# Substitutions in a minibinder against a SpoVT-AbrB domain protein

The target is a SpoVT-AbrB domain-containing protein from Bacillaceae.

Target sequence: MPFEPLQLARQSGKSLTIDKQHRIRLSATMRQELALTTFTPVVISVDVENKRVGVVKQELAKIPNASVVRPDKRGYLGVAAGKLVVSKLALADADLPLKFEYVGKIDEGSVFWHSFQLVRDVR

Starting binder sequence: SKEAIAAGLTPEERRLFYHFIEVAENNPGQYSRKYRAANPSDEEFERFSQIMYQYLAPQEGPLTDEEEARDWRRQLNGLPPQ

This is the structural model for those sequences.
Amino acid sequence: MPFEPLQLARQSGKSLTIDKQHRIRLSATMRQELALTTFTPVVISVDVENKRVGVVKQELAKIPNASVVRPDKRGYLGVAAGKLVVSKLALADADLPLKFEYVGKIDEGSVFWHSFQLVRDVR
Amino acid sequence: SKEAIAAGLTPEERRLFYHFIEVAENNPGQYSRKYRAANPSDEEFERFSQIMYQYLAPQEGPLTDEEEARDWRRQLNGLPPQ
Repeated sequence: MPFEPLQLARQSGKSLTIDKQHRIRLSATMRQELALTTFTPVVISVDVENKRVGVVKQELAKIPNASVVRPDKRGYLGVAAGKLVVSKLALADADLPLKFEYVGKIDEGSVFWHSFQLVRDVR
Repeated sequence: SKEAIAAGLTPEERRLFYHFIEVAENNPGQYSRKYRAANPSDEEFERFSQIMYQYLAPQEGPLTDEEEARDWRRQLNGLPPQ
């Protein structure tokens, strides 16, 4: 019986990560699905109760005075936002890196948030 | 390429695509504002974003999924990013 290579499902490519330097990054597949470039500012939100991170393009949210982040050329959304997410979720530096799995769009407050669920298994 | 992308567009989309590429190359922060002034629906804005992504993303050089997986594994093993 020939060896069968494992196909790891978490490589579906739809994720958001926070690395040890607190940089938030959307996976390449997710950036492609959302059509994010350096010209696409986003708003980031946190659902503390469900441990989810929400992302939406600024132009689609129309939230007055919302702080926005702009992806860099490599797809990073910045350190300040990453530190705030970790703090709001009551996590510590020892918990980094973190991975959040895409779970779809969620309509809240007339905004369709692209939602990313915290993954407890970081294999 | 611009030509490959344009071939898949309607004539109206193609005209807008070339117009906004010209604006983006000369004034990179302005093409979204001009599009927003036309008051597009959310669906129209998403379609415009997809078209512009196809043009801009290859020039920006984002990490591939394979590169991201390698960086992730390095971080799990306590190594610095590449």

Every structure and binding outcome here comes from computation, not from experiment.

## Binder helices 4 and 5

Round 1 makes E68S, shortening a glutamate in binder helix 5 to serine. The starting design, which is the current lead, cannot be placed reliably on the target, so the partners of Glu68 are unknown. Predicted binding moves downward. The variant has no dependable placement either, so contacts cannot explain the drop.

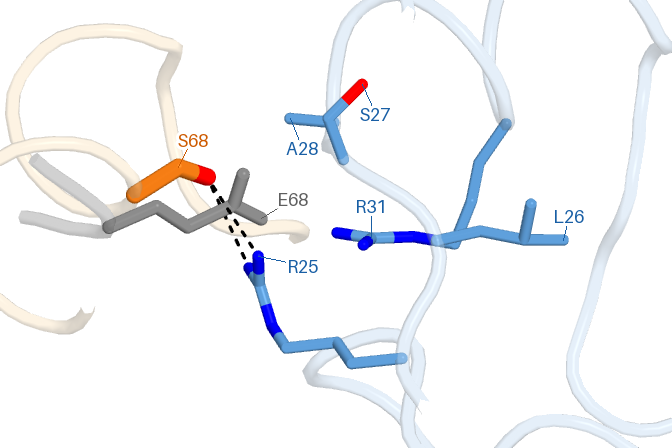
E68S, with the old side chain in gray, the new one in orange, and target Arg25, Leu26, Ser27, Ala28 and Arg31 in blue. Here and below, any dashes link polar atoms that lie close in one sampled model; the text goes by what most predictions agree on, which may be fewer bonds.

Round 2 tries E46Q, which keeps the shape of Glu46 in binder helix 4 but removes its charge. This glutamate also has no assignable partners. Built from the current lead, the variant is predicted to be the weaker binder. Its position on the target remains uncertain, so a role for the lost charge is only a guess.

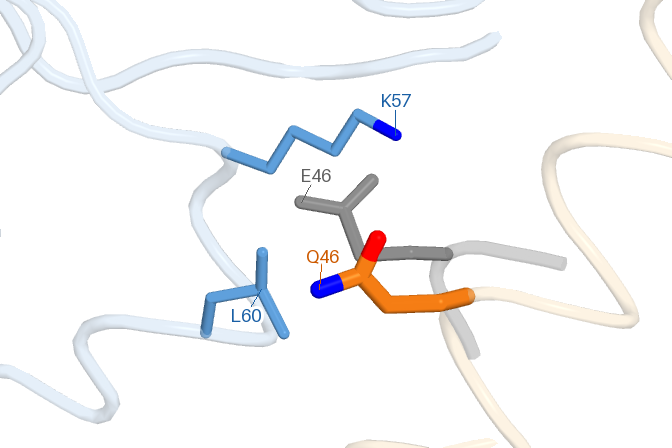
E46Q, shown with target Lys57 and Leu60.

Round 3 reverses the charge of the same glutamate with E46K. Once this substitution is made, the modelled interaction is undermined, and again no trustworthy pose emerges. Both a neutral and a positive replacement do worse, which suggests that position 46 prefers an acid.

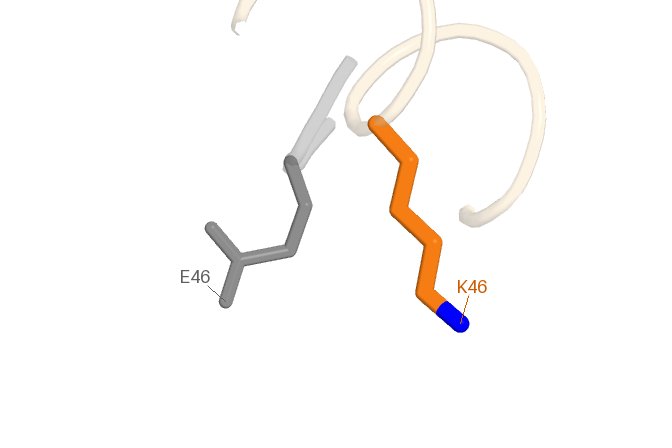
E46K, with the old binder laid onto the new pose and no target residue near enough to draw.

Round 4 makes Q75L, exchanging a polar amide of unknown contacts in binder helix 5 for a hydrophobic side chain. The change seems to hurt predicted binding. Neither design settles clearly on the target, so the cause stays open.

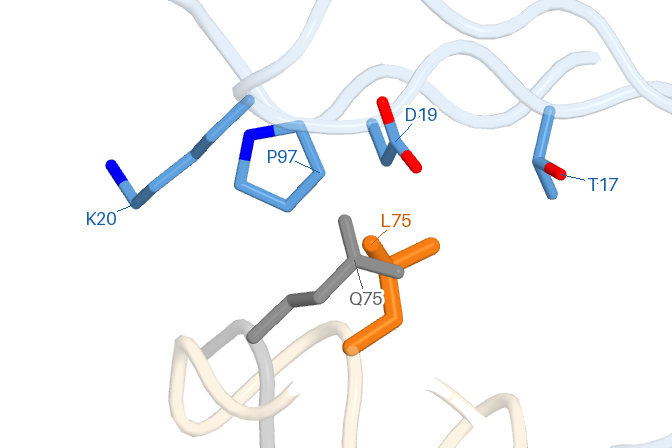
Q75L, shown with target Thr17, Asp19, Lys20 and Pro97.

Round 5 returns to binder Glu68, still without known partners, with E68L. Against the current lead, this is predicted to give a poorer binder, and the starting design stays in place. There are no reliable contacts to read, but neither a short polar residue nor a hydrophobic one appears to stand in for this glutamate.

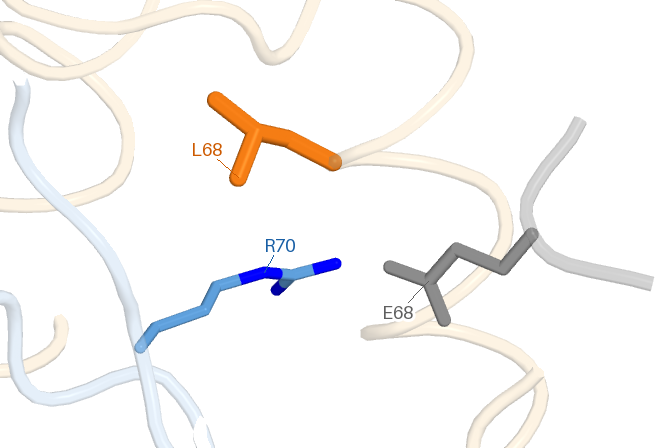
E68L, with the old binder laid onto the new pose and target Arg70 drawn.

## The loop before helix 5

Round 6 makes P62G in the binder loop between helices 4 and 5, where the proline has no contacts that can be trusted. The substitution improves computed binding and becomes the current lead. The binder now takes a well-defined position, with Gly62 just brushing target Lys73 and Arg74. Proline restricts the backbone and lacks an amide hydrogen, while glycine allows a wide range of backbone angles. With so little direct contact, the likely benefit is a loop that lets the flanking helices settle onto the target.

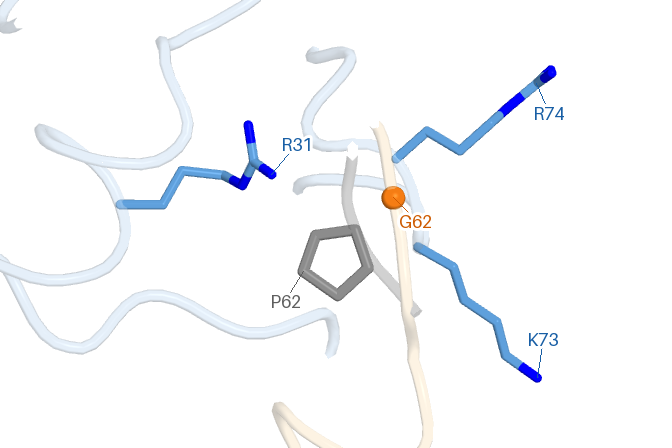
P62G, shown with target Arg31, Lys73 and Arg74.

## Aspartates facing the target helices

Round 7 lengthens an acid in binder helix 4 with D42E. Asp42 rests against target Leu60 and forms a salt bridge with target Lys62. The predicted direction for binding is downward. Glu42 still meets Leu60, but the salt bridge is gone. Elsewhere, binder Leu56 loses contact with target Phe39, and binder Arg33 comes close to the like charge of target Arg70. The extra methylene probably misplaces the carboxylate, so keeping the charge is not enough.

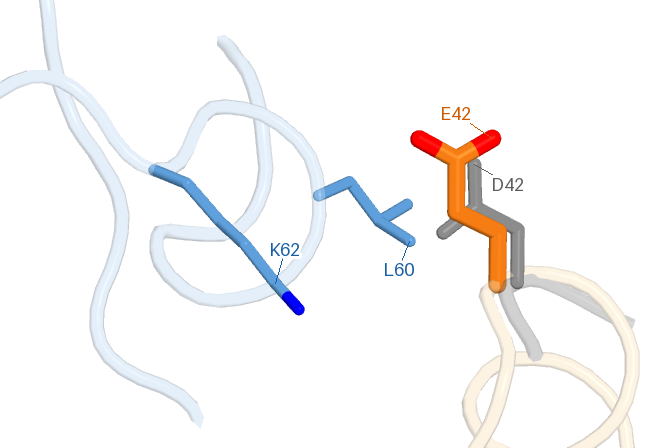
D42E, shown with target Leu60 and Lys62.

Round 8 makes D65L in binder helix 5. Asp65 sits against target Ala28 and Thr29, hydrogen bonding to the backbone of both and to the Thr29 side chain. The variant is modelled as a far weaker binder than the current lead, and it loses its defined placement. Ala28 and Thr29 begin a target helix, where exposed backbone NH groups typically welcome a carboxylate. Leucine cannot accept those hydrogen bonds, which plausibly removes an anchor.

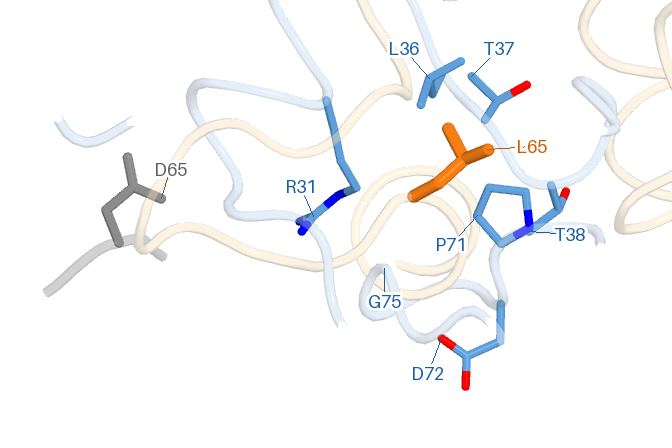
D65L laid onto the earlier design's pose, with target residues including Arg31, Leu36, Thr37 and Thr38.

Round 9 tries D65V, putting a smaller, branched hydrophobe in place of the aspartate that holds target Ala28 and Thr29. With valine there, the predicted interaction is severely undermined, and the binder again has no clear pose. Reducing the bulk does not help, which points to the missing polar chemistry as the problem.

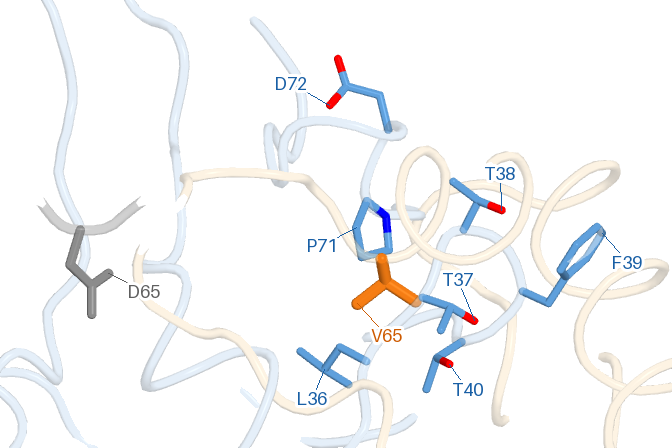
D65V laid onto the earlier design's pose, with target residues including Leu36, Thr37, Thr38 and Phe39.

Round 10 makes D65N, offering target Ala28 and Thr29 a neutral amide of nearly the same shape as the aspartate. The change seems to hurt modelled binding badly, and no reliable placement remains. Asparagine can still hydrogen bond, but it lacks the charge and one of the acceptor oxygens. Taken together, the three variants suggest that this site needs the carboxylate itself. The current lead keeps Asp65.

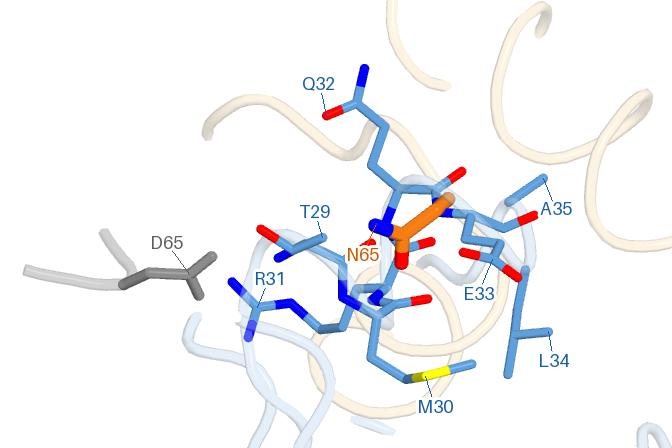
D65N laid onto the earlier design's pose, with the target stretch from Thr29 to Ala35.

## Helix 3 and the aromatic contact on helix 5

Round 11 makes S32N in binder helix 3, where Ser32 touches and hydrogen bonds to target Glu59. The result is predicted to be a better binder, and S32N joins P62G in the current lead. Asn32 bonds to the backbone of target Phe39 instead. Binder Gln50 gains a hydrogen bond to the backbone of target Glu33, and binder Glu68 now touches target Ala28 and bonds to its backbone. In exchange, binder Phe45 leaves target Lys57, and the backbone of binder Leu63 loses its bond to target Arg25. The gain may owe as much to this wider resettling as to the asparagine's own bond.

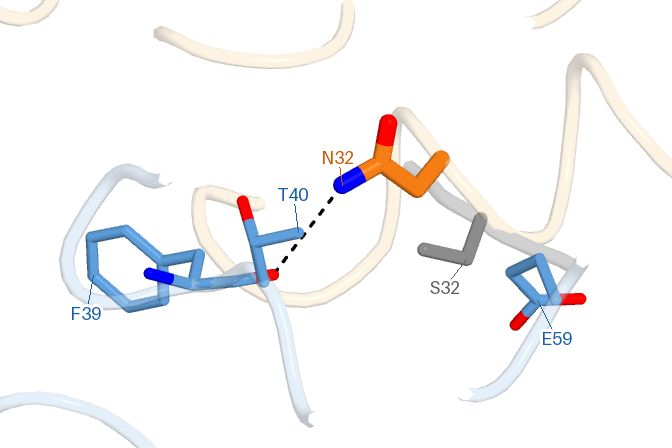
S32N, with the old binder laid onto the new pose and target Phe39, Thr40 and Glu59 drawn.

Round 12 considers W72F in binder helix 5. Trp72 lies on a patch formed by target Thr17, Pro97, Leu98, Lys99 and Val122. The substitution improves expected binding and is carried forward. Phe72 meets the same residues, while binder Gln75 gains contact with target Pro97 and binder Glu68 stops packing against target Ala28. The smaller ring may fit this largely nonpolar patch more comfortably and let the neighboring helix turn come closer.

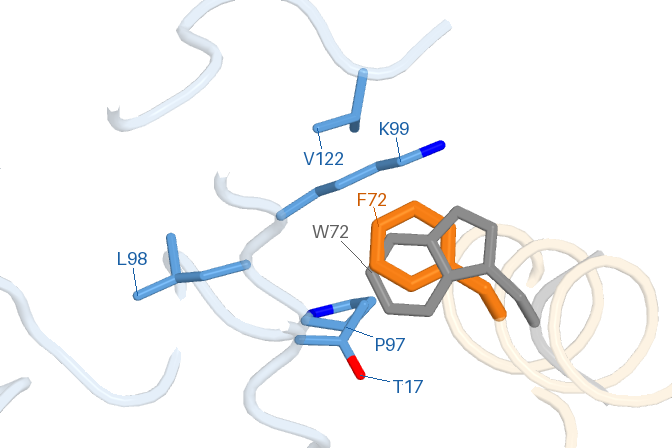
W72F, shown with target Thr17, Pro97, Leu98, Lys99 and Val122.

Round 13 makes Y35L in binder helix 3, at a tyrosine with no lasting contact with the target. Predicted binding moves upward, and the current lead takes on Y35L. Leu35 makes no steady contact either. The one new interaction lies elsewhere, a hydrogen bond from the backbone of binder Leu76 to target Arg123. An indirect effect on the binder's own packing is possible, but the contacts at position 35 do not explain the gain.

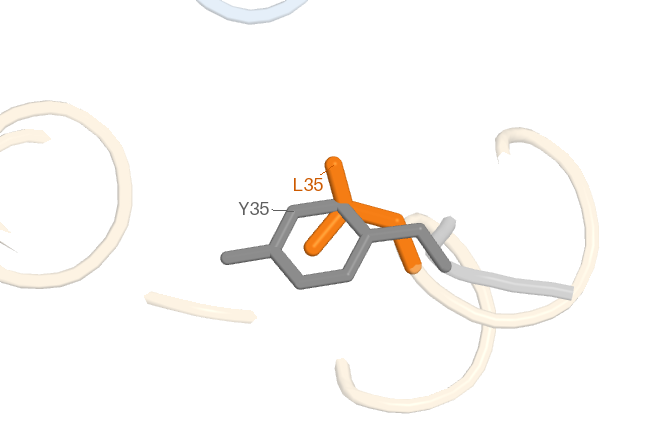
Y35L, with no target residue close enough to draw.

## Polar contacts on helices 3, 4 and 5

Round 14 tries E60S in binder helix 4. Glu60 lies against target Thr37 and Thr38, hydrogen bonding to both the backbone and the side chain of Thr38. The variant is predicted to bind about as well as the current lead and is not adopted. Ser60 gives up those contacts and only grazes target Lys73, while binder Gln75 and Pro81 both pick up contact with target Lys20. Either these gains offset the loss, or the Glu60 bonds add little net benefit.

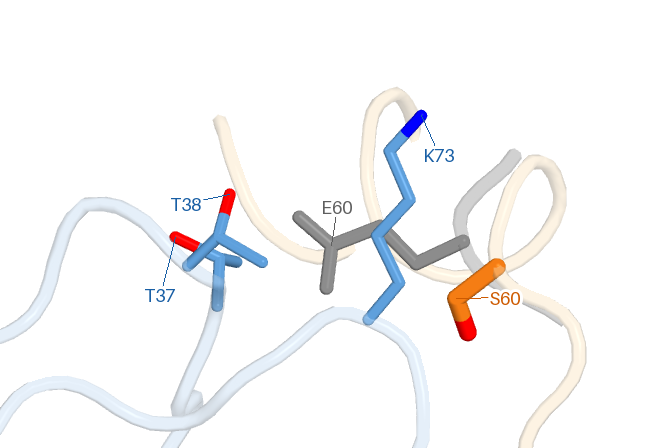
E60S, shown with target Thr37, Thr38 and Lys73.

Round 15 makes E68Q. In the current lead, binder Glu68 lies along target Arg25 and Ser27, forms salt bridges with Arg25 and Arg31, and bonds to the backbone of Ala28. Once the charge is removed, the modelled interaction is roughly preserved, and the current lead stays as it is. Gln68 remains against target Arg25 and hydrogen bonds to target Thr17. Binder Leu63 also meets Arg25, and binder Pro81 meets target Lys20. A long polar side chain can apparently make up for the salt bridges through other contacts, in contrast to the acid-to-amide swap at position 65.

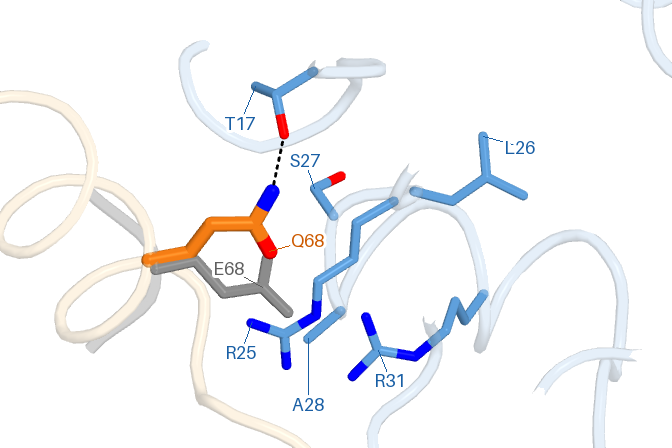
E68Q, shown with target Thr17, Arg25, Leu26, Ser27, Ala28 and Arg31.

Round 16 makes N32S, restoring the original serine. Binder Asn32 at this point bonds to the backbone of target Phe39 and leans on target Pro41. The change seems to do essentially nothing to predicted binding, so Asn32 stays. Ser32 only skims Pro41, and the salt bridge from binder Asp42 to target Lys62 disappears. Also lost are the bond from binder Leu76 to target Arg123 and the contact of binder Pro81 with target Gln21. These losses do not account for an even outcome. The earlier advantage of asparagine may depend on the surrounding sequence, which now includes Phe72 and Leu35.

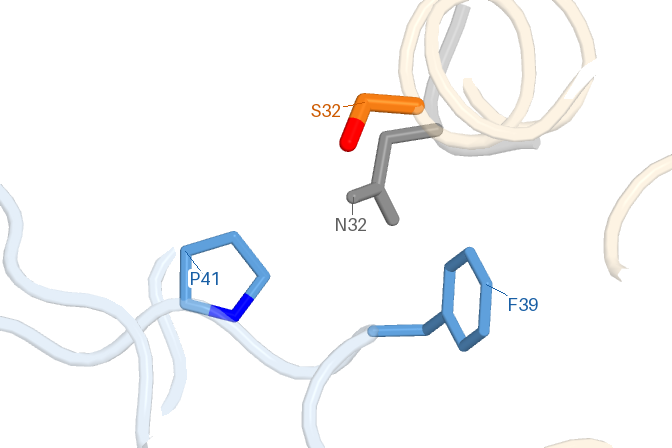
N32S, shown with target Phe39 and Pro41.

Round 17 makes E68I, replacing the binder glutamate that pairs with target Arg25 and Arg31 by a branched hydrophobe. Against the current lead, this is predicted to leave a far poorer binder, with no dependable pose. Isoleucine offers neither salt bridges nor side-chain hydrogen bonds to this polar surface. Alongside the serine, leucine and glutamine results, that suggests position 68 needs both reach and polarity.

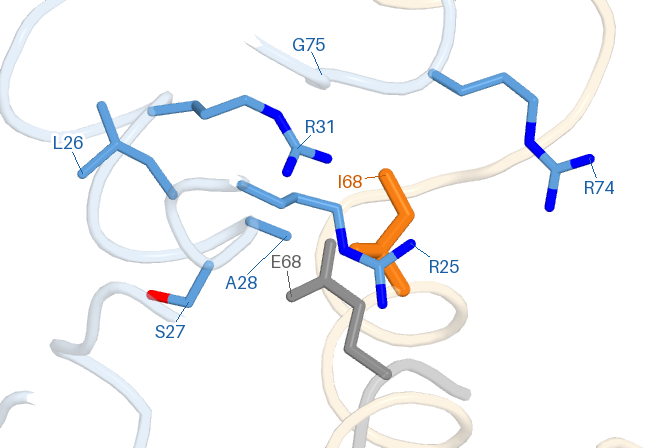
E68I laid onto the earlier design's pose, with target residues including Arg25, Ser27, Arg31 and Arg74.

## The whole interface

The best design is the lead from round 13, carrying P62G, S32N, W72F and Y35L. It is predicted to bind far better than the starting design, and its interface is modelled with confidence.

Final binder sequence: SKEAIAAGLTPEERRLFYHFIEVAENNPGQYNRKLRAANPSDEEFERFSQIMYQYLAPQEGGLTDEEEARDFRRQLNGLPPQ

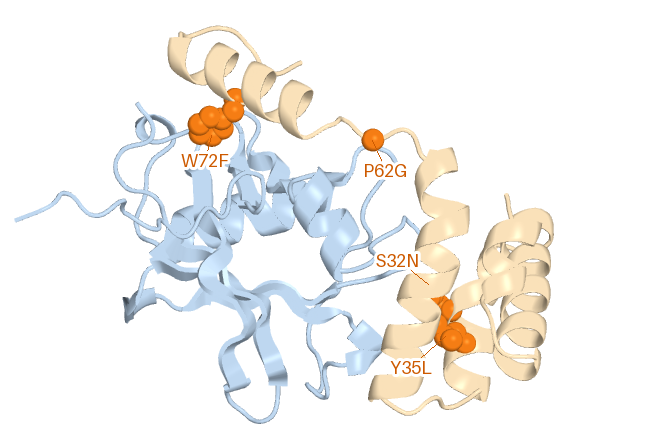
The final complex, with the target in pale blue, the binder in pale orange and the side chains that differ from the start as orange spheres.

The predictions favor a binder anchored through helix 5. Position 65 wants an aspartate facing the start of the target helix at Ala28 and Thr29. Position 68 wants a long polar side chain, glutamate or glutamine, beside target Arg25, which also pairs with binder Asp71. At position 72, phenylalanine is preferred to tryptophan on the patch around target Pro97 and Val122, with binder Gln75 and Leu76 packing alongside. In the preceding loop, glycine is favored over proline at position 62, and its backbone bonds to that of target Lys73 in the final model.

On helix 4, the predictions favor keeping Asp42 and Glu46, which pair with target Lys62 and Lys57 respectively, while position 60 tolerates serine. Binder Phe45 and Tyr53 add packing, and binder Ala24, Pro28, Tyr31 and Leu56 surround target Phe39, though no substitution tests these. On helix 3, leucine is preferred to tyrosine at position 35, and position 32 accepts asparagine or serine in the final sequence.

The changes to avoid most are hydrophobic residues at binder positions 65 and 68, and even a neutral amide at 65. The models also disfavor lengthening Asp42 and, on the less certain evidence of the starting design, removing the acid at 46, serine at 68 and leucine at 75.